Interviewer: What is the target, and where is its site?

Designer: It is a bacterial four-helix bundle protein. Our binder, a nanobody, is modelled against two helical stretches and an adjoining loop that mix hydrophobic and charged side chains. Every structure and outcome here is computed, not measured.

Interviewer: The target sequence is: MSEIQESNSIIVTKSYSFAIDVVMLYKKLVEQKEFILSKQLLRCGTSIGANVNEAISAESKKDFVHKLGIALKEARETVYWLKLLKDSNYLIQDAFEMNISKCSELIKILSSIILTTKQRYSIN

The starting nanobody is: AVQLQASGGGFVQPGGSLRLSCAASGFTVGSSLMGWFRQAPGKEREFVSYIRRNSDSAYYADSVKGRFTISRDNSKNTVYLQMNSLRAEDTATYYCAKFDEDAVSPRDSDVDYWGQGTQVTVSS

Predicted complex (target, then binder):
């Protein structure tokens, strides 16, 4: 399995695992009567894996990079909502650290795949 | 059985200090998310502070930052709240709390067990 193919398998698995974590966090925030910011977190946090999944079926390397670029944007937005929930006392530090660590890992993997793919296939 | 025994309340002048204690039995405070809440007459119970499990890292409501310090002594299985520069608006019944194991927010609905409360009255 090539280094790029192994990274694609890893990002699919990790982004789906993170999506599950975001759903569970959303359910707990709803139990605490936070209905608005939690929906923003749910949307962007689950969209990472949705876009990764779509990228696997991309018709070109340019389309693959584009779809992962969308996933990366969603991951960075997820970091924003996690910080806001923590800073507004809706989320305790332990829950924040666990989720931010996983999301930051996704950002690093996505960035690496995008950079490597652009270099390997001479994409702008 | 889990019990939380809060003490150390009393009458104090503005600018004064008090130290609240919360002796715990039936569980280990060092491995638990522990906190303090307060309820002023005619108001809802509000978050004051929490201390992380397995760490000395502490977090505070904006209204008490810089004036209150939460700590614990694992050898005595006790949590403390040092209250300095007390003001009239700090007058409340103070409750020690053990958060649920799956708590994600510093809200009273994430609290597993409550102490009986200790009265703090700041008057001039």
């Amino acid at each position: 399995m090539s280094e790029i193919q192994e990274s694609n398998s890893i990002i699919v698995t990790k982004s789906y695992s993170f999506a599950i974590d975001v759903v569970m966090l959303y359910k707990k925030l709803v139990e605490q009567k936070e209905f608005i910011l939690s929906k923003q977190l749910l949307r962007c946090g689950t969209s990472i894996g949705a876009n990764v999944n779509e990228a696997i079926s991309a018709e070109s390397k340019k389309d693959f990079v584009h779809k992962l670029g969308i996933a990366l944007k969603e991951a960075r937005e997820t970091v924003y909502w996690l910080k806001l929930l923590k800073d507004s006392n809706y989320l305790i530090q332990d829950a924040f650290e666990m989720n931010i660590s996983k999301c930051s890992e996704l950002i690093k993997i996505l960035s690496s795949i995008i950079l490597t793919t652009k270099q390997r296939y001479s994409i702008n | 059985a889990v019990q939380l025994q809060a003490s150390g309340g009393g009458f104090v002048q503005p600018g004064g200090s008090l130290r609240l204690s919360c002796a715990a039995s039936g569980f280990t405070v060092g491995s638990s998310l522990m906190g303090w809440f307060r309820q002023a007459p005619g108001k809802e119970r509000e978050f004051v502070s929490y201390i992380r499990r397995n760490s000395d890292s502490a977090y505070y409501a904006d209204s008490v930052k810089g004036r209150f310090t939460i700590s614990r002594d694992n050898s005595k299985n006790t949590v403390y709240l040092q209250m300095n520069s007390l003001r009239a608006e700090d007058t409340a019944t103070y409750y020690c709390a053990k958060f649920d194991e799956d708590a994600v927010s510093p809200r009273d609905s994430d609290v597993d067990y409550w102490g009986q409360g200790t009265q703090v009255t700041v008057s001039s």

Numbering is sequential along each chain, with no antibody scheme. Swaps are made in the best nanobody so far, the incumbent. If Y50F+S105N+S109D were built, would it beat the start?

Designer: Probably not; it is predicted to fall far short. In the start, CDR2's Y50 rests against target I92 and hydrogen-bonds to the Q93 backbone, while CDR3's S105 and S109 meet target Q32. The variant has no reliable pose, and no single swap can be blamed.

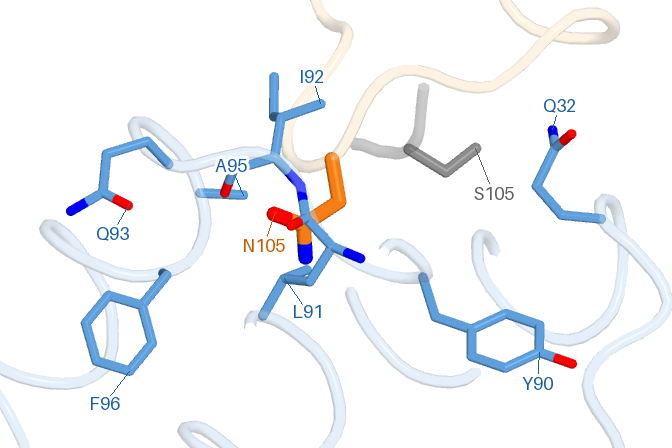
S105N, overlaid on the earlier pose near target Q32 and I92, with the old side chain gray, the new one orange and target residues blue. In every panel, a dashed line is a polar contact in that particular model; the text goes by what most predictions agree on, which may be fewer bonds.

Interviewer: Weaker or stronger with A103V+V104S+R107F?

Designer: Much weaker, by prediction. In CDR3, A103 grazes target I92, V104 nestles against target L25, K28 and A95, and R107 leans on target Y90. Serine may be too small and polar for V104's niche, but the variant cannot be confidently placed.

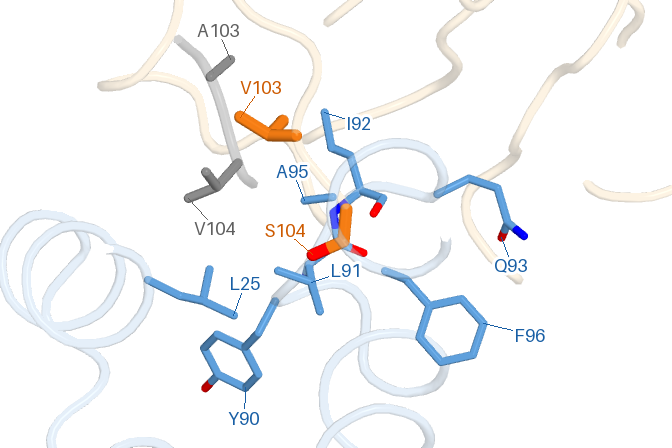
V104S and A103V, overlaid on the earlier pose near target L25, I92 and A95.

Interviewer: What does V104I+D110L do to affinity?

Designer: It reduces predicted affinity. Isoleucine enlarges the valine, and leucine cannot keep the hydrogen bond from CDR3's D110 to target Q32. Without a dependable pose, the cause stays open.

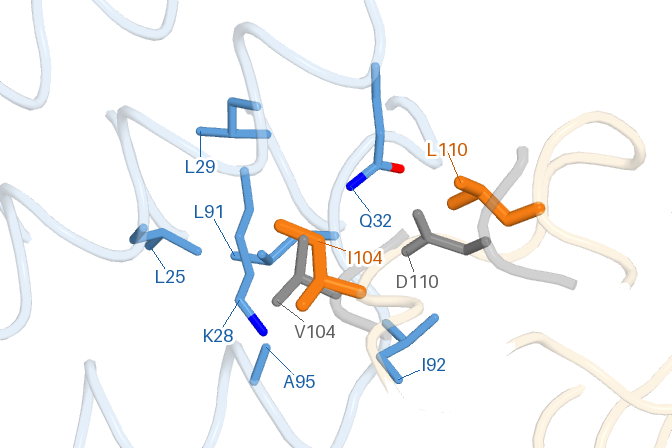
V104I and D110L with target L25, K28 and Q32.

Interviewer: Would D110G, if built, outdo the incumbent?

Designer: Most likely, yes; it is predicted to bind better and becomes the incumbent. Binder D110 and S109 lose their hydrogen bonds to target Q32, but V104 and S105 gain backbone hydrogen bonds to it, and V104 reaches target L29. Glycine's flexibility may let the loop settle differently.

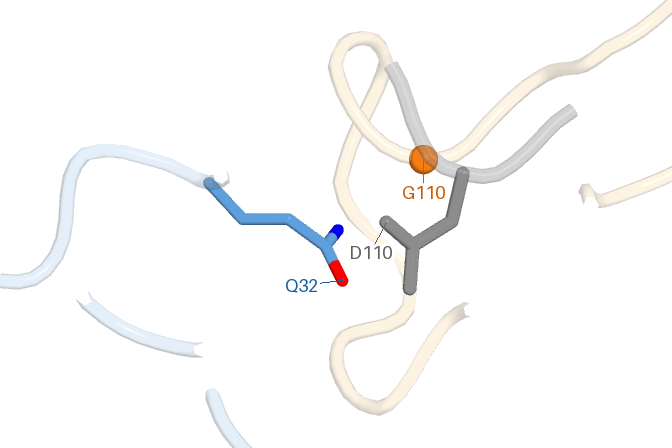
D110G beside target Q32.

Interviewer: Is the binder weaker or stronger with D102Y?

Designer: Weaker, in the prediction. CDR3's D102 only brushes target K28, whereas tyrosine hydrogen-bonds to target D21 and lies against D21 and M24. However, the pose shifts: binder V104 gains target L91, but binder L33 and Y50 leave target I92, and framework F47 leaves target N89. Those losses may outweigh the gains.

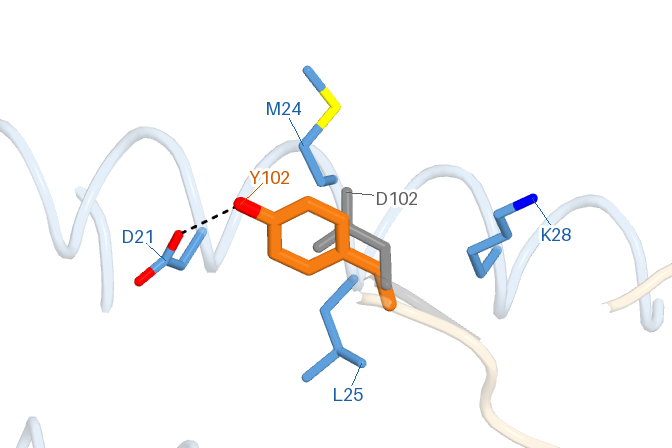
D102Y near target D21, M24 and K28, with the old binder overlaid on the new pose.

Interviewer: How does D102Y+V104I+P106T affect affinity?

Designer: It raises predicted affinity, and all three swaps carry forward. Y102 again meets target D21 and M24, and now K28 too. I104 sits against target K28, L29, Q32 and L91, keeping valine's backbone bond to target I92. T106 gives up most of proline's packing along target N89 to I92. Elsewhere, binder D100 gains a salt bridge to target K28. Since tyrosine alone does worse, it seems to need one or both companions, perhaps to reshape CDR3.

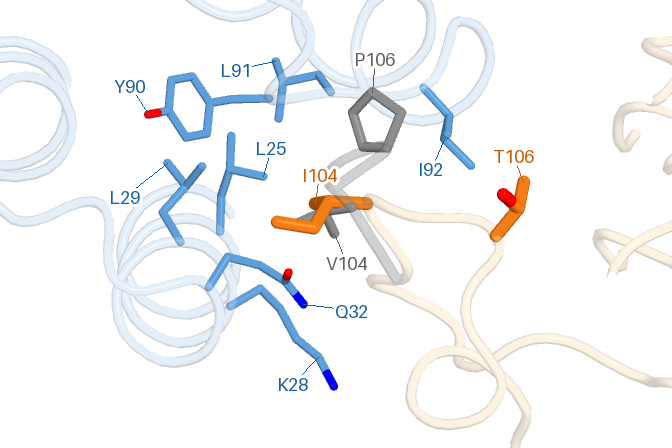
V104I and P106T with target K28, L29, L91 and I92.

Interviewer: Assuming S57K+Y102N+T106P were built, would it bind better?

Designer: Probably not; it is expected to be far weaker. CDR2's S57 has no stable target contact, and T106 merely skims target I92. Asparagine lacks the ring that Y102 lays across target D21, M24 and K28. That is a plausible cost, though the restored proline or added lysine could contribute, and no trustworthy pose emerges.

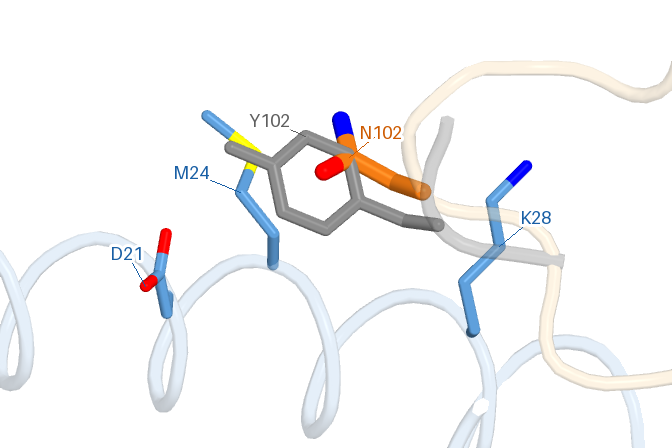
Y102N, overlaid on the earlier pose near target D21, M24 and K28.

Interviewer: Weaker or stronger with Y50F alone?

Designer: Far weaker, as modelled, with no convincing pose. Phenylalanine removes only the hydroxyl, so that group appears important. In the incumbent, though, Y50 simply rests on target I92, and that contact doesn't explain so large a drop.

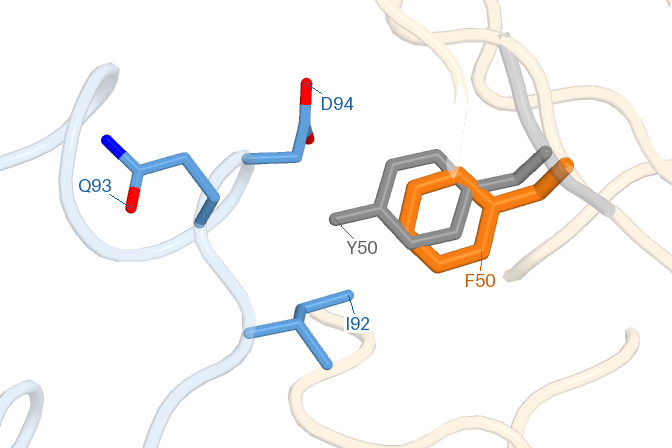
Y50F with target I92, Q93 and D94.

Interviewer: What happens to affinity with R52K+S105F?

Designer: It is predicted to drop sharply. CDR2's R52 forms salt bridges with target D94 and E97, while S105 lightly touches target Q32 and I92. Lysine may span the acids less well, or phenylalanine may crowd the loop; the pose is too uncertain to say.

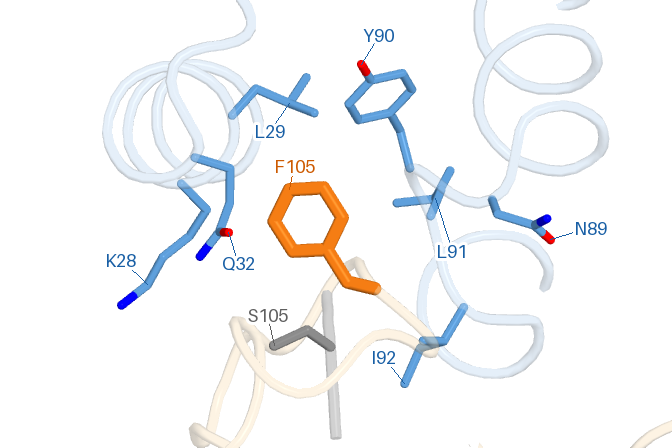
S105F with target Q32, Y90 and I92.

Interviewer: Would an E101A+G110D variant beat the incumbent?

Designer: Most likely, yes; predicted binding improves, and it takes over. CDR3 position 101 makes no lasting contact before or after. The restored D110 now forms a salt bridge with target K28, despite the like charge of target E31 nearby. Glycine wins in the earlier loop, so this position's preference may depend on its neighbours, or removing E101's charge may supply the gain.

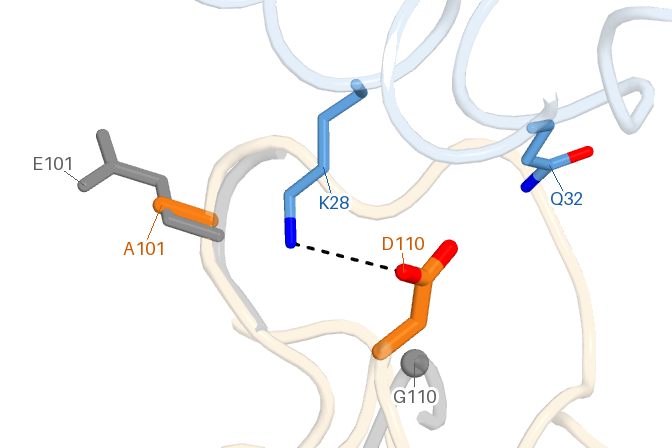
G110D and E101A with target K28 and Q32.

Interviewer: Stronger or weaker with L33Y+R53N+D110Y?

Designer: Predicted to be much weaker. CDR1's L33 lies against target D94, and CDR2's R53 pairs with that acid while touching target M98. The neutral replacements can keep neither R53's salt bridge nor D110's to target K28. With no credible pose, the three effects can't be separated.

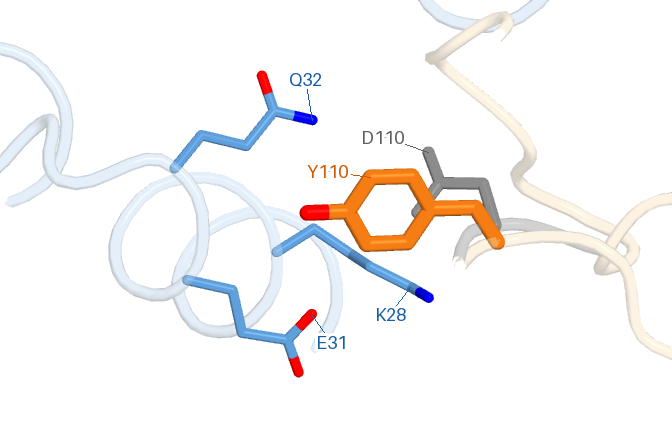
D110Y, overlaid on the earlier pose near target K28, E31 and Q32.

Interviewer: What does I104Y do to affinity?

Designer: It greatly reduces computed affinity and leaves no reliable pose. I104 fits among target K28, L29, Q32 and L91, with its backbone bonded to target I92. A long aromatic side chain is probably too bulky there.

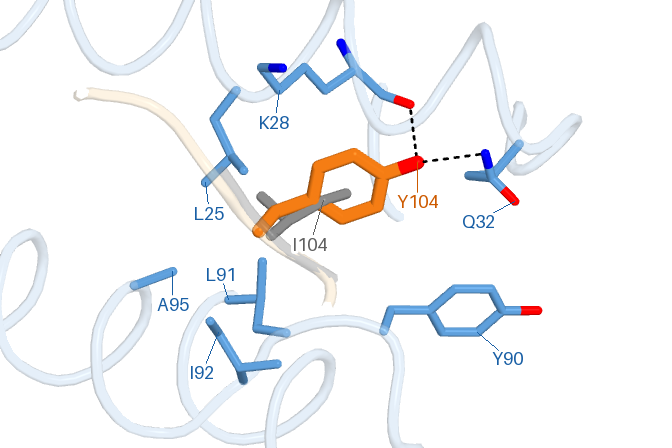
I104Y with target K28, Q32, L91 and I92.

Interviewer: If R107K were built, would it come out ahead?

Designer: Probably not; they are predicted to be about even, so the incumbent stays. Arginine's hydrogen bond to target Q32 becomes a glancing touch, and binder Y59 loses target Q93. Neither contact appears essential.

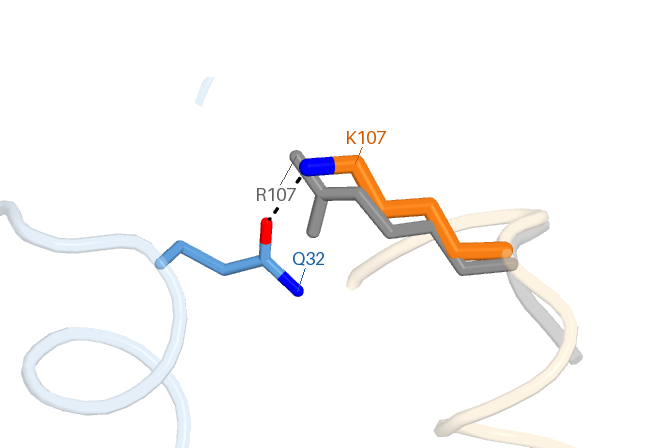
R107K beside target Q32.

Interviewer: Weaker or stronger with L33I+R52Q+Y59G?

Designer: Neither, by prediction, and the incumbent remains. I33 keeps leucine's contact with target D94, while CDR2's G59 loses tyrosine's contact with target Q93. Q52 trades the salt bridge to target D94 for a hydrogen bond to target E97, and binder R53 gains packing and a backbone hydrogen bond with D94. These new contacts may offset the losses.

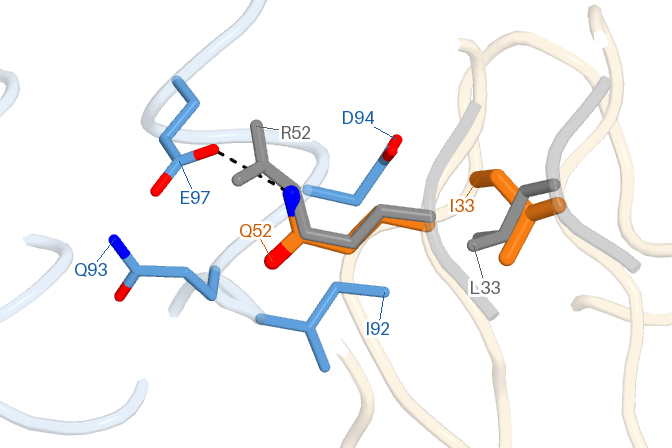
R52Q and L33I with target Q93, D94 and E97.

Interviewer: How does affinity respond to R52K+D110L?

Designer: It falls steeply in the prediction. K52 pairs with target E97 instead of D94 and loses arginine's packing. L110 touches target K28 but cannot pair with its charge, and binder S105 loses its hydrogen bond to target Q32. Either swap could be responsible.

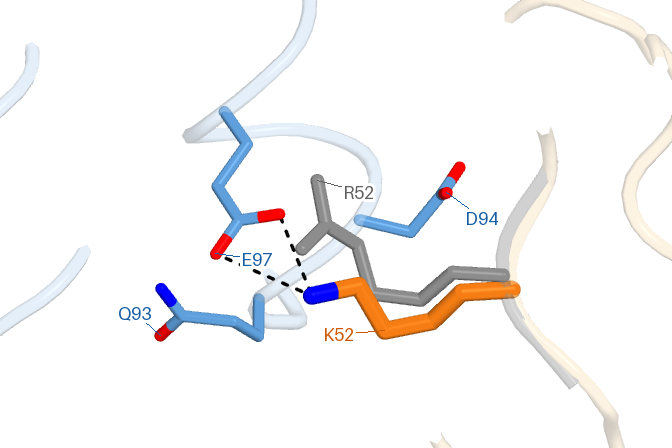
R52K with target Q93, D94 and E97.

Interviewer: Would L33Y alone bind better than the incumbent?

Designer: Probably not; it is modelled as far weaker. The tyrosine lies against target I92 instead of D94, while binder Y50 and Y59 lose target I92 and Q93, respectively. The larger ring seems to displace its neighbours.

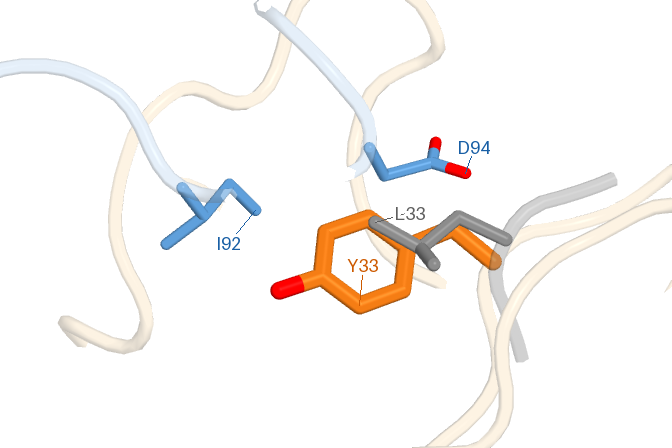
L33Y with target I92 and D94.

Interviewer: Which design is best overall?

Designer: The one carrying E101A+D102Y+V104I+P106T, with position 110 back at aspartate. It is predicted to bind far better than the start, with moderate confidence in its interface.

Its sequence is: AVQLQASGGGFVQPGGSLRLSCAASGFTVGSSLMGWFRQAPGKEREFVSYIRRNSDSAYYADSVKGRFTISRDNSKNTVYLQMNSLRAEDTATYYCAKFDAYAISTRDSDVDYWGQGTQVTVSS

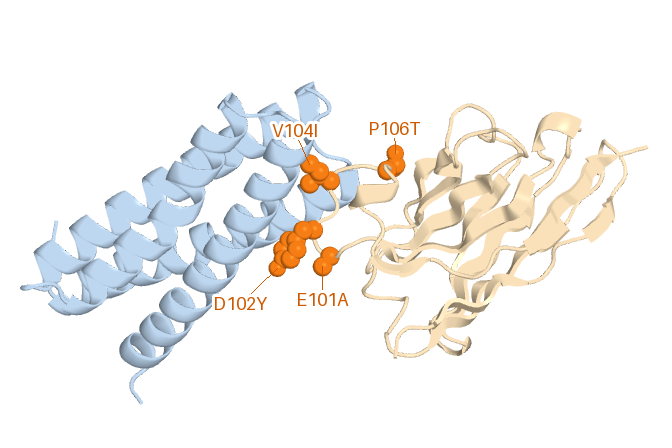
The final complex, with the target pale blue, the binder pale orange and side chains that differ from the start as orange spheres.

Interviewer: What does this target want from a binder?

Designer: In CDR3, the predictions favor a branched hydrophobic side chain at 104, beside target L29 and L91, with its backbone bonded to target I92. They favor tyrosine at 102 against target D21 and M24 when I104 and T106 accompany it. In that setting, binder acids at 100 and 110 pair with target K28.

Outside CDR3, they favor tyrosine at 50, hydroxyl included, an aliphatic residue at 33, and hydrogen-bond donors at 52 and 53 facing the target's acidic D94 and E97 patch. Arginine serves at both, although glutamine at 52 holds level in one combination. Binder positions 59 and 107 look more forgiving.

The predictions argue against tyrosine at binder 33 or 104 and phenylalanine at 50. Lysine at 52 and leucine at 110 are also suspect, though each appears only alongside other swaps.